Mutations in a nanobody against a barstar domain-containing protein

The target is a bacterial barstar (barnase inhibitor) domain-containing protein: MKGKKMIYDVNTLDIVGERKDGGLELYIISSGEMDDSPESQSLLLDKVENYLGYVSSSQFKEDFPNVAKDSIWIILKFEEEPPQLILELCEKIVPWAEDNGVKFITRIGK

The starting nanobody, numbered sequentially rather than by an antibody scheme, is: QVQLVESGGGVVQPGRSLRLSCAASGFTSNAFKMGWYRQAPGKQRELVASIYPVGIGTYYADSVKGRFTISRDNSKNTMYLQMNSLKPEDTAVYYCAKGVYSGGFNLELVWGQGTQVTVSS

Here is the predicted structure of the unmutated complex.
């Protein structure tokens, strides 16, 4: 019934999807309210940080005991095209996520 | 078990510089941001600067922009705050802080014990 909370709610896991190959997709949803202010950039980074912390936690192992570490994707989904500065920030998130064993993917639309 | 130890505080004259260090231990992940906060007598603790892992970015409070520089050496698990052009208004106890995952899909901060910085003539 209700959609997931907006990207600025950093303590919320927006959507979880299990893939048929046994992998896991953790979604961050941006509903088109994303601007490029320093505050918005910081909130995005905090939310990614929380996702990375979760996937490395014992709680995650309890929640998804059969998910292989190399099969976890974080997907940032923008309903509207974000500002260029936000896209540049997302490019910097990719290596950060990879250092923590997680693939980070940005999708626009859909 | 995460432990943060600040050092480098002291008493200096206005216009001088100090470099604070924060040695971190007891954690297994470099995924989390670190930051410097300060608390002057009778005031709330305020964020001074923060830094995310691996070149992502830094944040500075407006009152310190252009004068303070935060940096991080992950090989030494140490964060630094270079404080230039110090003013009496910078007098405070400075705390380093590190984000940690606390369960229940929540982040919390772990704090050091603090180091005093006093800027006075």
């Amino acid at each position: 019934m209700k959609g997931k909370k907006m990207i600025y709610d950093v303590n919320t896991l927006d959507i979880v999807g299990e893939r048929k190959d046994g992998g896991l997709e953790l979604y961050i949803i941006s509903s088109g309210e994303m601007d490029d202010s320093p505050e918005s950039q910081s909130l995005l980074l905090d939310k990614v940080e929380n996702y990375l912390g979760y996937v490395s936690s014992s709680q995650f192992k309890e929640d998804f005991p059969n998910v292989a570490k190399d099969s976890i994707w974080i997907i940032l989904k923008f309903e509207e095209e974000p500002p260029q500065l936000i896209l540049e920030l997302c490019e910097k998130i990719v290596p950060w996520a990879e250092d923590n064993g997680v693939k980070f993917i940005t999708r626009i639309g859909k | 078990q995460v432990q943060l130890v600040e050092s480098g505080g002291g008493v200096v004259q206005p216009g001088r510089s100090l470099r604070l260090s924060c040695a971190a231990s007891g954690f297994t992940s470099n995924a989390f941001k670190m930051g410097w906060y300060r608390q002057a007598p009778g005031k709330q603790r305020e964020l001074v600067a923060s830094i995310y892992p691996v070149g992502i970015g830094t944040y500075y409070a407006d009152s310190v922009k252009g004068r303070f520089t935060i940096s991080r050496d992950n090989s030494k698990n140490t964060m630094y705050l270079q404080m230039n052009s110090l003013k009496p208004e910078d007098t405070a106890v400075y705390y380093c802080a590190k984000g940690v995952y606390s369960g229940g899909f929540n982040l919390e901060l772990v704090w050091g014990q603090g180091t005093q910085v006093t800027v006075s003539s």

Every structure here is generated by a model, and every effect on binding is predicted from those structures rather than measured.

The first candidate is K33V, in CDR1. The binder's K33 forms a salt bridge with target D46, rests against E49 and hydrogen bonds to that glutamate through its backbone. The mutation is predicted to impair binding severely. The model cannot place the variant reliably, probably because a short, neutral valine offers nothing to the two acidic side chains. The starting design remains the parent.

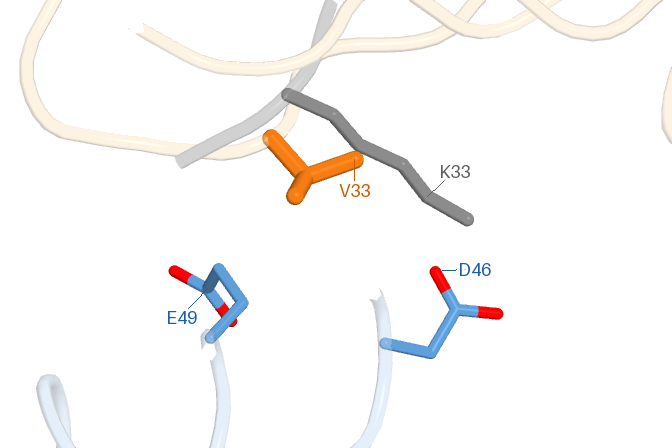
K33V beside target D46 and E49, with the old side chain in gray, the new one in orange and target residues in blue. Throughout, dashed lines are the polar contacts of just the one model drawn; only those that persist from model to model count as bonds in the text.

F105I changes a CDR3 phenylalanine that nestles among target N11, T12, L13, N50, Y51 and Y54, with a backbone hydrogen bond to N50. Predicted affinity decreases sharply, and no dependable complex emerges. Isoleucine is hydrophobic too, so this site between a loop and a helix seems to select for shape, which a branched chain matches less well than a flat ring.

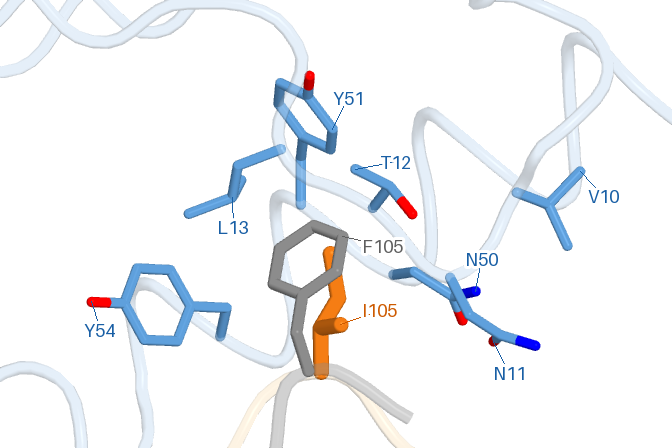
F105I among target N11, T12, L13, N50, Y51 and Y54.

Y101W + G104V alters two CDR3 positions. The binder's Y101 lies against target G53, Y54 and S57 and hydrogen bonds to Q59, which the backbone of G104 also engages. This candidate underperforms the parent in silico, and its placement is uncertain. Tryptophan adds bulk and lacks the hydroxyl, while valine restricts a flexible backbone position. Either could be responsible.

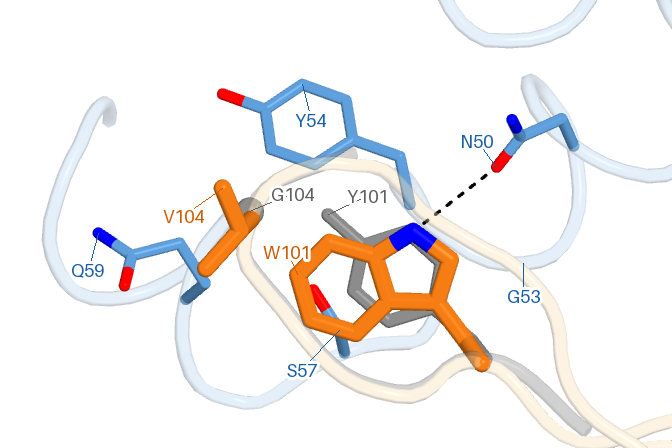
Y101W + G104V near target G53, Y54, S57 and Q59.

F105Y adds a hydroxyl to the binder ring that sits between the target's N11 to L13 loop and its N50, Y51 and Y54. The change is computed to be strongly unfavorable, and leaves no trustworthy binding mode. Being aromatic is apparently not enough. The hydroxyl may lack room, or may be buried without a good hydrogen-bond partner.

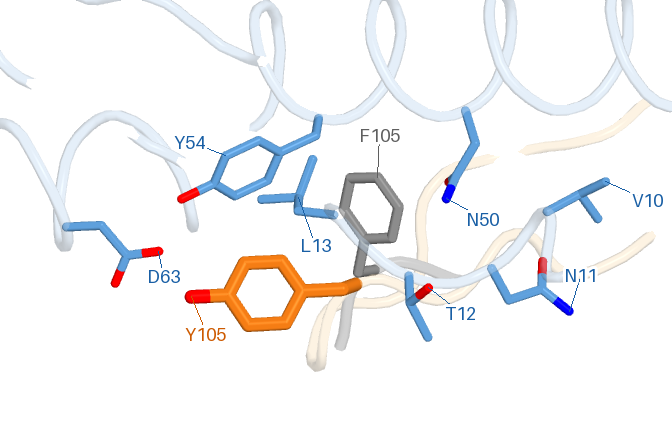
F105Y with target N11, T12, L13, N50, Y54 and D63.

Y52F + F105N pairs an amide at that same CDR3 site with the removal of a hydroxyl in CDR2. The binder's Y52 touches target L45 and hydrogen bonds to D46 and the backbone of S42. The pair is predicted to bind far worse, with no clear docking arrangement. Phenylalanine cannot make tyrosine's side-chain hydrogen bonds and asparagine offers little nonpolar surface, but their shares of the loss cannot be separated.

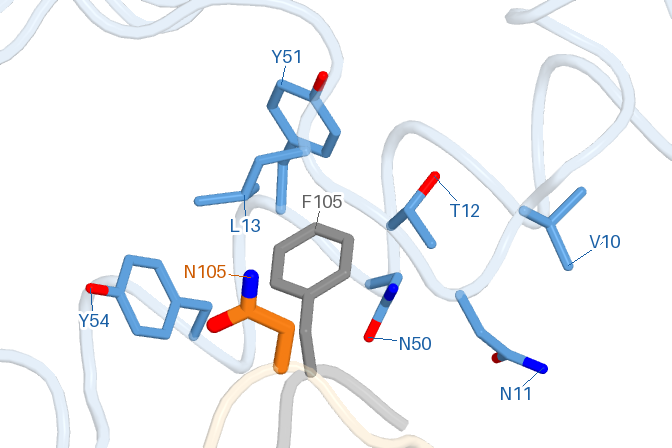
The F105N mutation amid target N11, T12, L13, N50, Y51 and Y54.

Y101H puts a smaller, more polar ring where the binder's tyrosine covers target G53, Y54 and S57 and bonds to Q59. It underperforms by a wide margin in silico. The modelled complex is too uncertain to read contacts from, but histidine plausibly cannot both cover that surface and reach Q59.

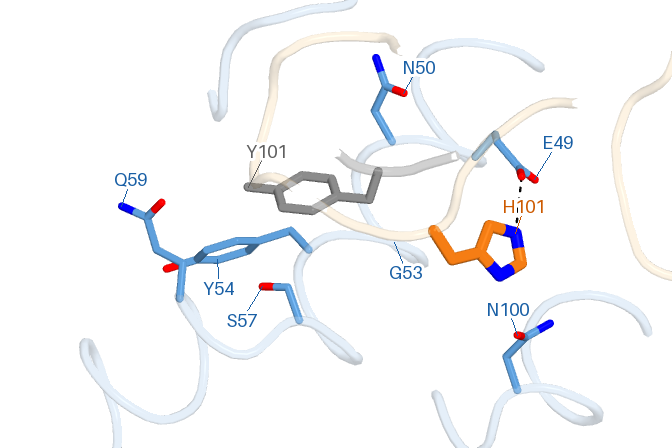
Y101H alongside target G53, Y54, S57 and Q59.

With Y52V, a small branched residue replaces the CDR2 tyrosine that contacts target S42, L45 and D46. The result is a large decrease in predicted affinity, and the nanobody has no well-defined position on the target. Losing the ring's packing and the hydroxyl's hydrogen bonding together is the likely cause.

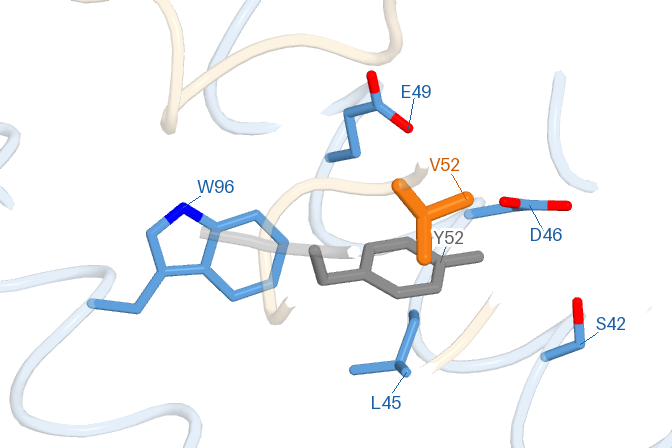
Y52V next to target S42, L45, D46 and W96.

F32L concerns the CDR1 phenylalanine that leans on target E49 and G53. It is predicted to impair binding greatly, and yields no reliable structure. Glycine leaves an open patch on a helix surface, and a broad ring may cover the one at target G53 better than leucine can.

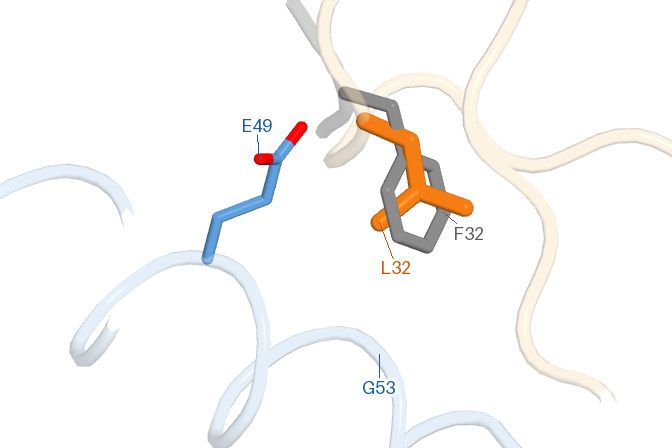
F32L opposite target E49 and G53.

S29G + Y52E removes the CDR1 serine that hydrogen bonds to target N100 and substitutes an acid for the tyrosine at target S42, L45 and D46. The combination is computed to be highly unfavorable, and the model settles on no convincing complex. Repulsion between the new glutamate and target D46 is a reasonable suspect, as is the missing ring, though S29G may contribute too.

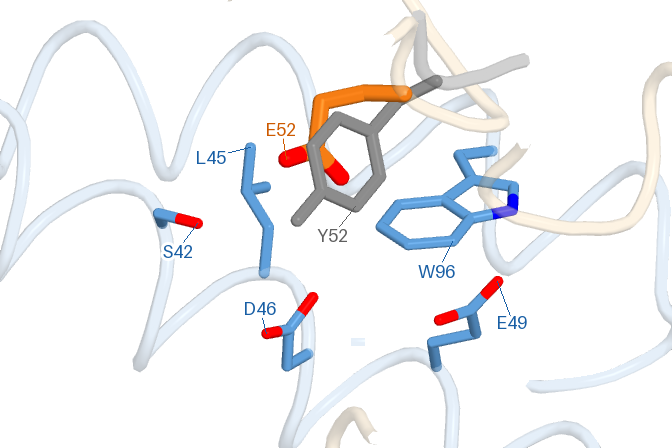
Y52E, with the variant laid onto the parent's pose, near target S42, L45, D46 and E49.

I56V trims one carbon from a CDR2 residue in contact with target L45, K92 and W96. This is predicted to improve binding, and the candidate becomes the parent. V56 still touches L45 and W96 but no longer K92, and the binder's S29 loses its hydrogen bond to target N100. Those losses do not explain the gain, though a more compact side chain may let the loop sit more comfortably.

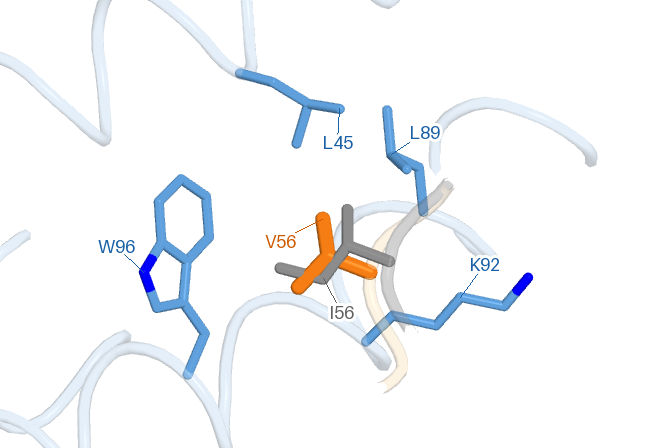
I56V with target L45, L89, K92 and W96.

Y59H, made on the I56V parent, changes a CDR2 tyrosine that rests on target Q41 and L45. The candidate is predicted to bind much worse, and its binding mode is unresolved. The smaller, more polar histidine is probably a poorer partner for the nonpolar L45.

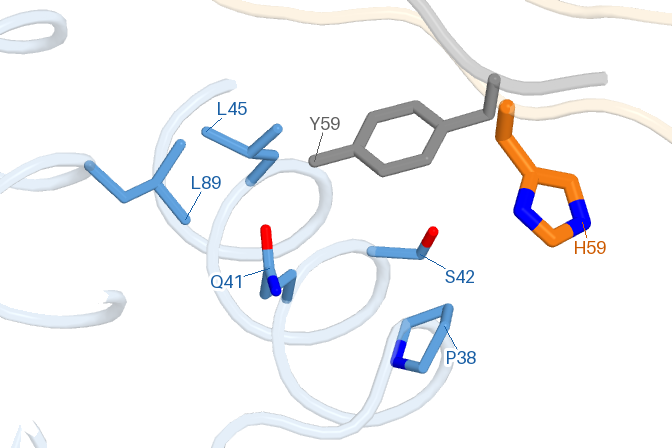
Y59H near target P38, Q41, S42 and L45.

G104N + L107I changes the CDR3 glycine whose backbone bonds to target Q59 and the leucine lying against target E49 and N50. The pair outperforms the parent in silico and is carried forward with I56V. Both new residues keep their predecessors' contacts. Elsewhere, binder V54 meets target W96, V56 trades W96 for K92, and F105 gains a backbone hydrogen bond to target N11, while K33 stops packing against target E49. The benefit may come from a subtle reseating of the loops, and neither mutation can be credited alone.

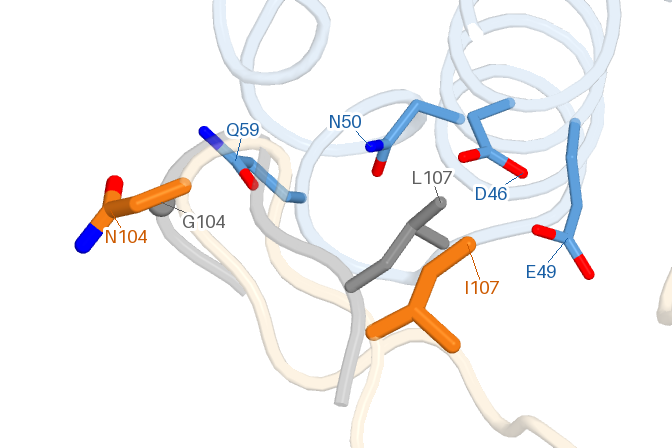
G104N + L107I beside target D46, E49, N50 and Q59.

K33D reverses the charge of the binder lysine that pairs with target D46 and bonds through its backbone to E49. Predicted affinity decreases steeply, with no credible placement on the target. Aspartate would face two like charges, and since neutral valine also fares badly, the site appears to need lysine's positive charge, its reach, or both.

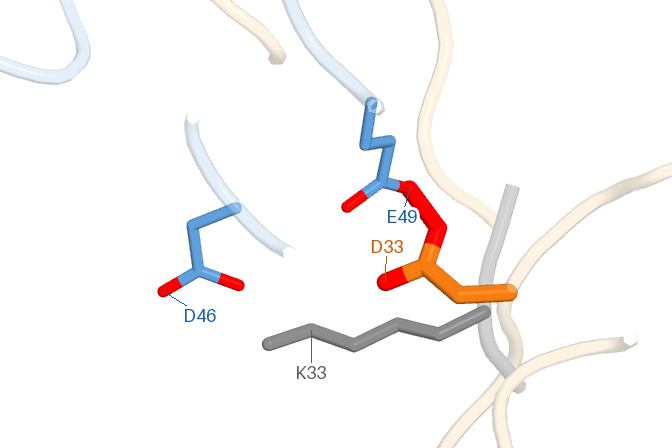
K33D facing target D46 and E49.

Y101Q exchanges the binder tyrosine at target G53, Y54, S57 and Q59 for a flexible amide. The mutation is computed to be very unfavorable, and the new contacts cannot be established. Glutamine can still hydrogen bond, so polarity alone seems insufficient. Together with Y101H, this suggests that the ring and the position of its hydroxyl matter as a unit.

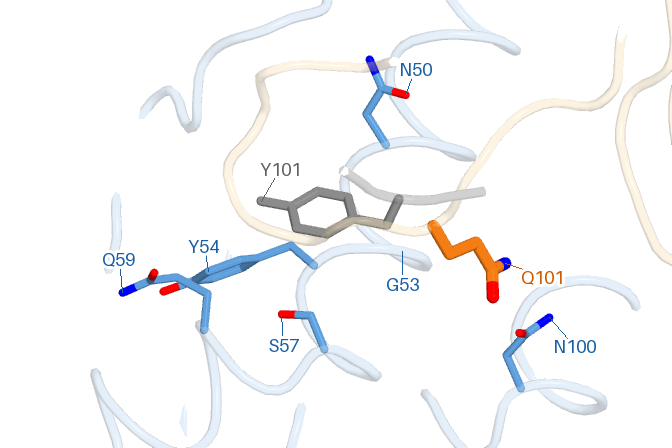
Y101Q next to target G53, Y54, S57 and Q59.

V56M lengthens the CDR2 residue that, in the current parent, touches target L45 and K92. In silico it underperforms heavily, and the model finds no secure fit. With valine ahead of isoleucine and methionine far behind valine, the space here probably favors a short hydrophobic side chain.

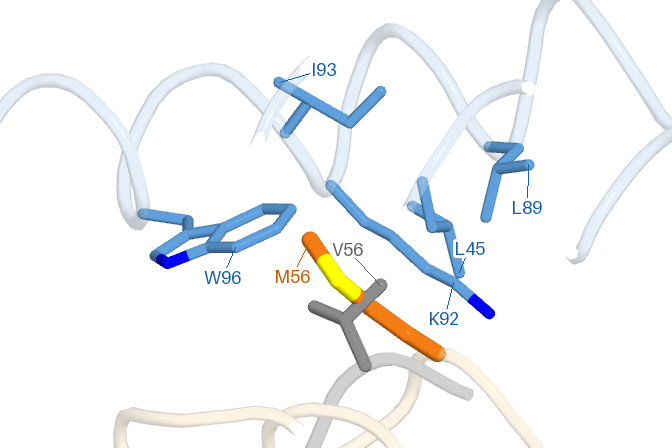
V56M among target L45, L89, K92, I93 and W96.

V54G removes a CDR2 side chain that lies against target W96. Predicted affinity increases, making this candidate the new parent. G54 has no consistent contact with the target, but binder V56 regains W96, while I107 loses its contact with target E49. Less bulk or more backbone freedom may let the rest of CDR2 settle around the tryptophan.

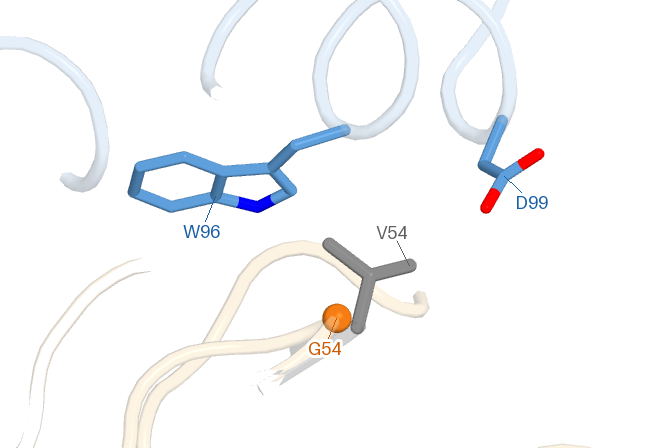
V54G near target W96 and D99.

F105S puts a small polar residue in place of the binder phenylalanine, which contacts target N11, T12, L13, N50, Y51 and Y54 and has backbone hydrogen bonds to N11 and N50. The candidate is predicted to bind worse and is not kept. S105 bonds to the backbone of N11 and retains its own backbone bond to N50, but the ring's packing is gone. Binder I107 regains target E49, while Y101 and N104 both lose their bonds to target Q59. The ring therefore seems to steady the neighboring part of CDR3 as well as fill its own site. The contacts do not show why serine costs less than the other replacements, which are made on a different parent.

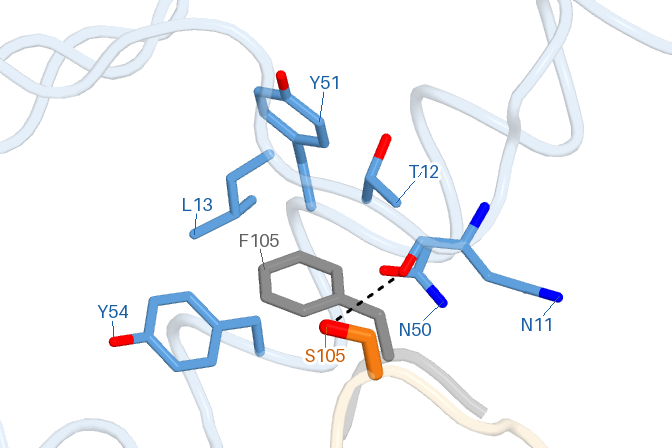
F105S with target N11, T12, L13, N50, Y51 and Y54.

The best design of the series carries V54G + I56V + G104N + L107I. It has a confidently modelled interface and is predicted to bind far better than the starting nanobody. Its sequence is: QVQLVESGGGVVQPGRSLRLSCAASGFTSNAFKMGWYRQAPGKQRELVASIYPGGVGTYYADSVKGRFTISRDNSKNTMYLQMNSLKPEDTAVYYCAKGVYSGNFNIELVWGQGTQVTVSS

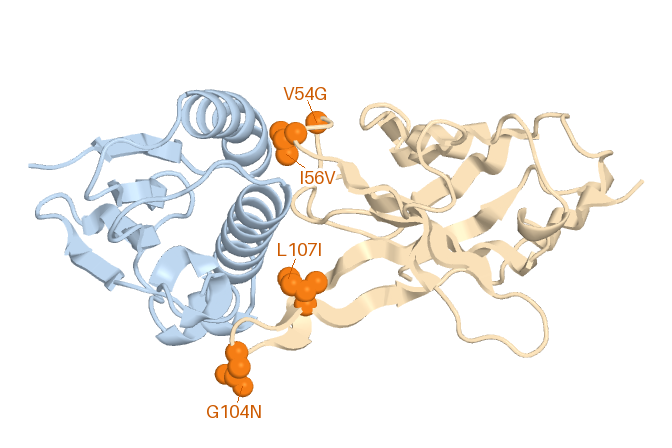
The whole final complex, with the target in pale blue, the binder in pale orange and the side chains that differ from the start as orange spheres.

For this target, the predictions favor a set of aromatic residues and one well-placed positive charge. Binder position 105 prefers phenylalanine, lodged between the target's N11 to L13 loop and N50, Y51 and Y54. Position 101 prefers tyrosine, covering target G53, Y54 and S57 and bonding to Q59. Lysine at 33 and tyrosine at 52 both engage target D46, while the rings of binder F32 and Y59 are best retained. The final CDR1 also hydrogen bonds to target N100 through S29 and the backbones of N30 and A31, although no candidate isolates the value of those bonds.

The predicted gains lie beside these anchors: a compact valine at binder position 56 against target L45, K92 and W96, glycine at 54, and asparagine at 104 with isoleucine at 107, supported only as a pair. The predictions argue against valine or an acid at 33, a long side chain at 56, and replacing the aromatic anchors, even by something as similar as tyrosine for phenylalanine at 105.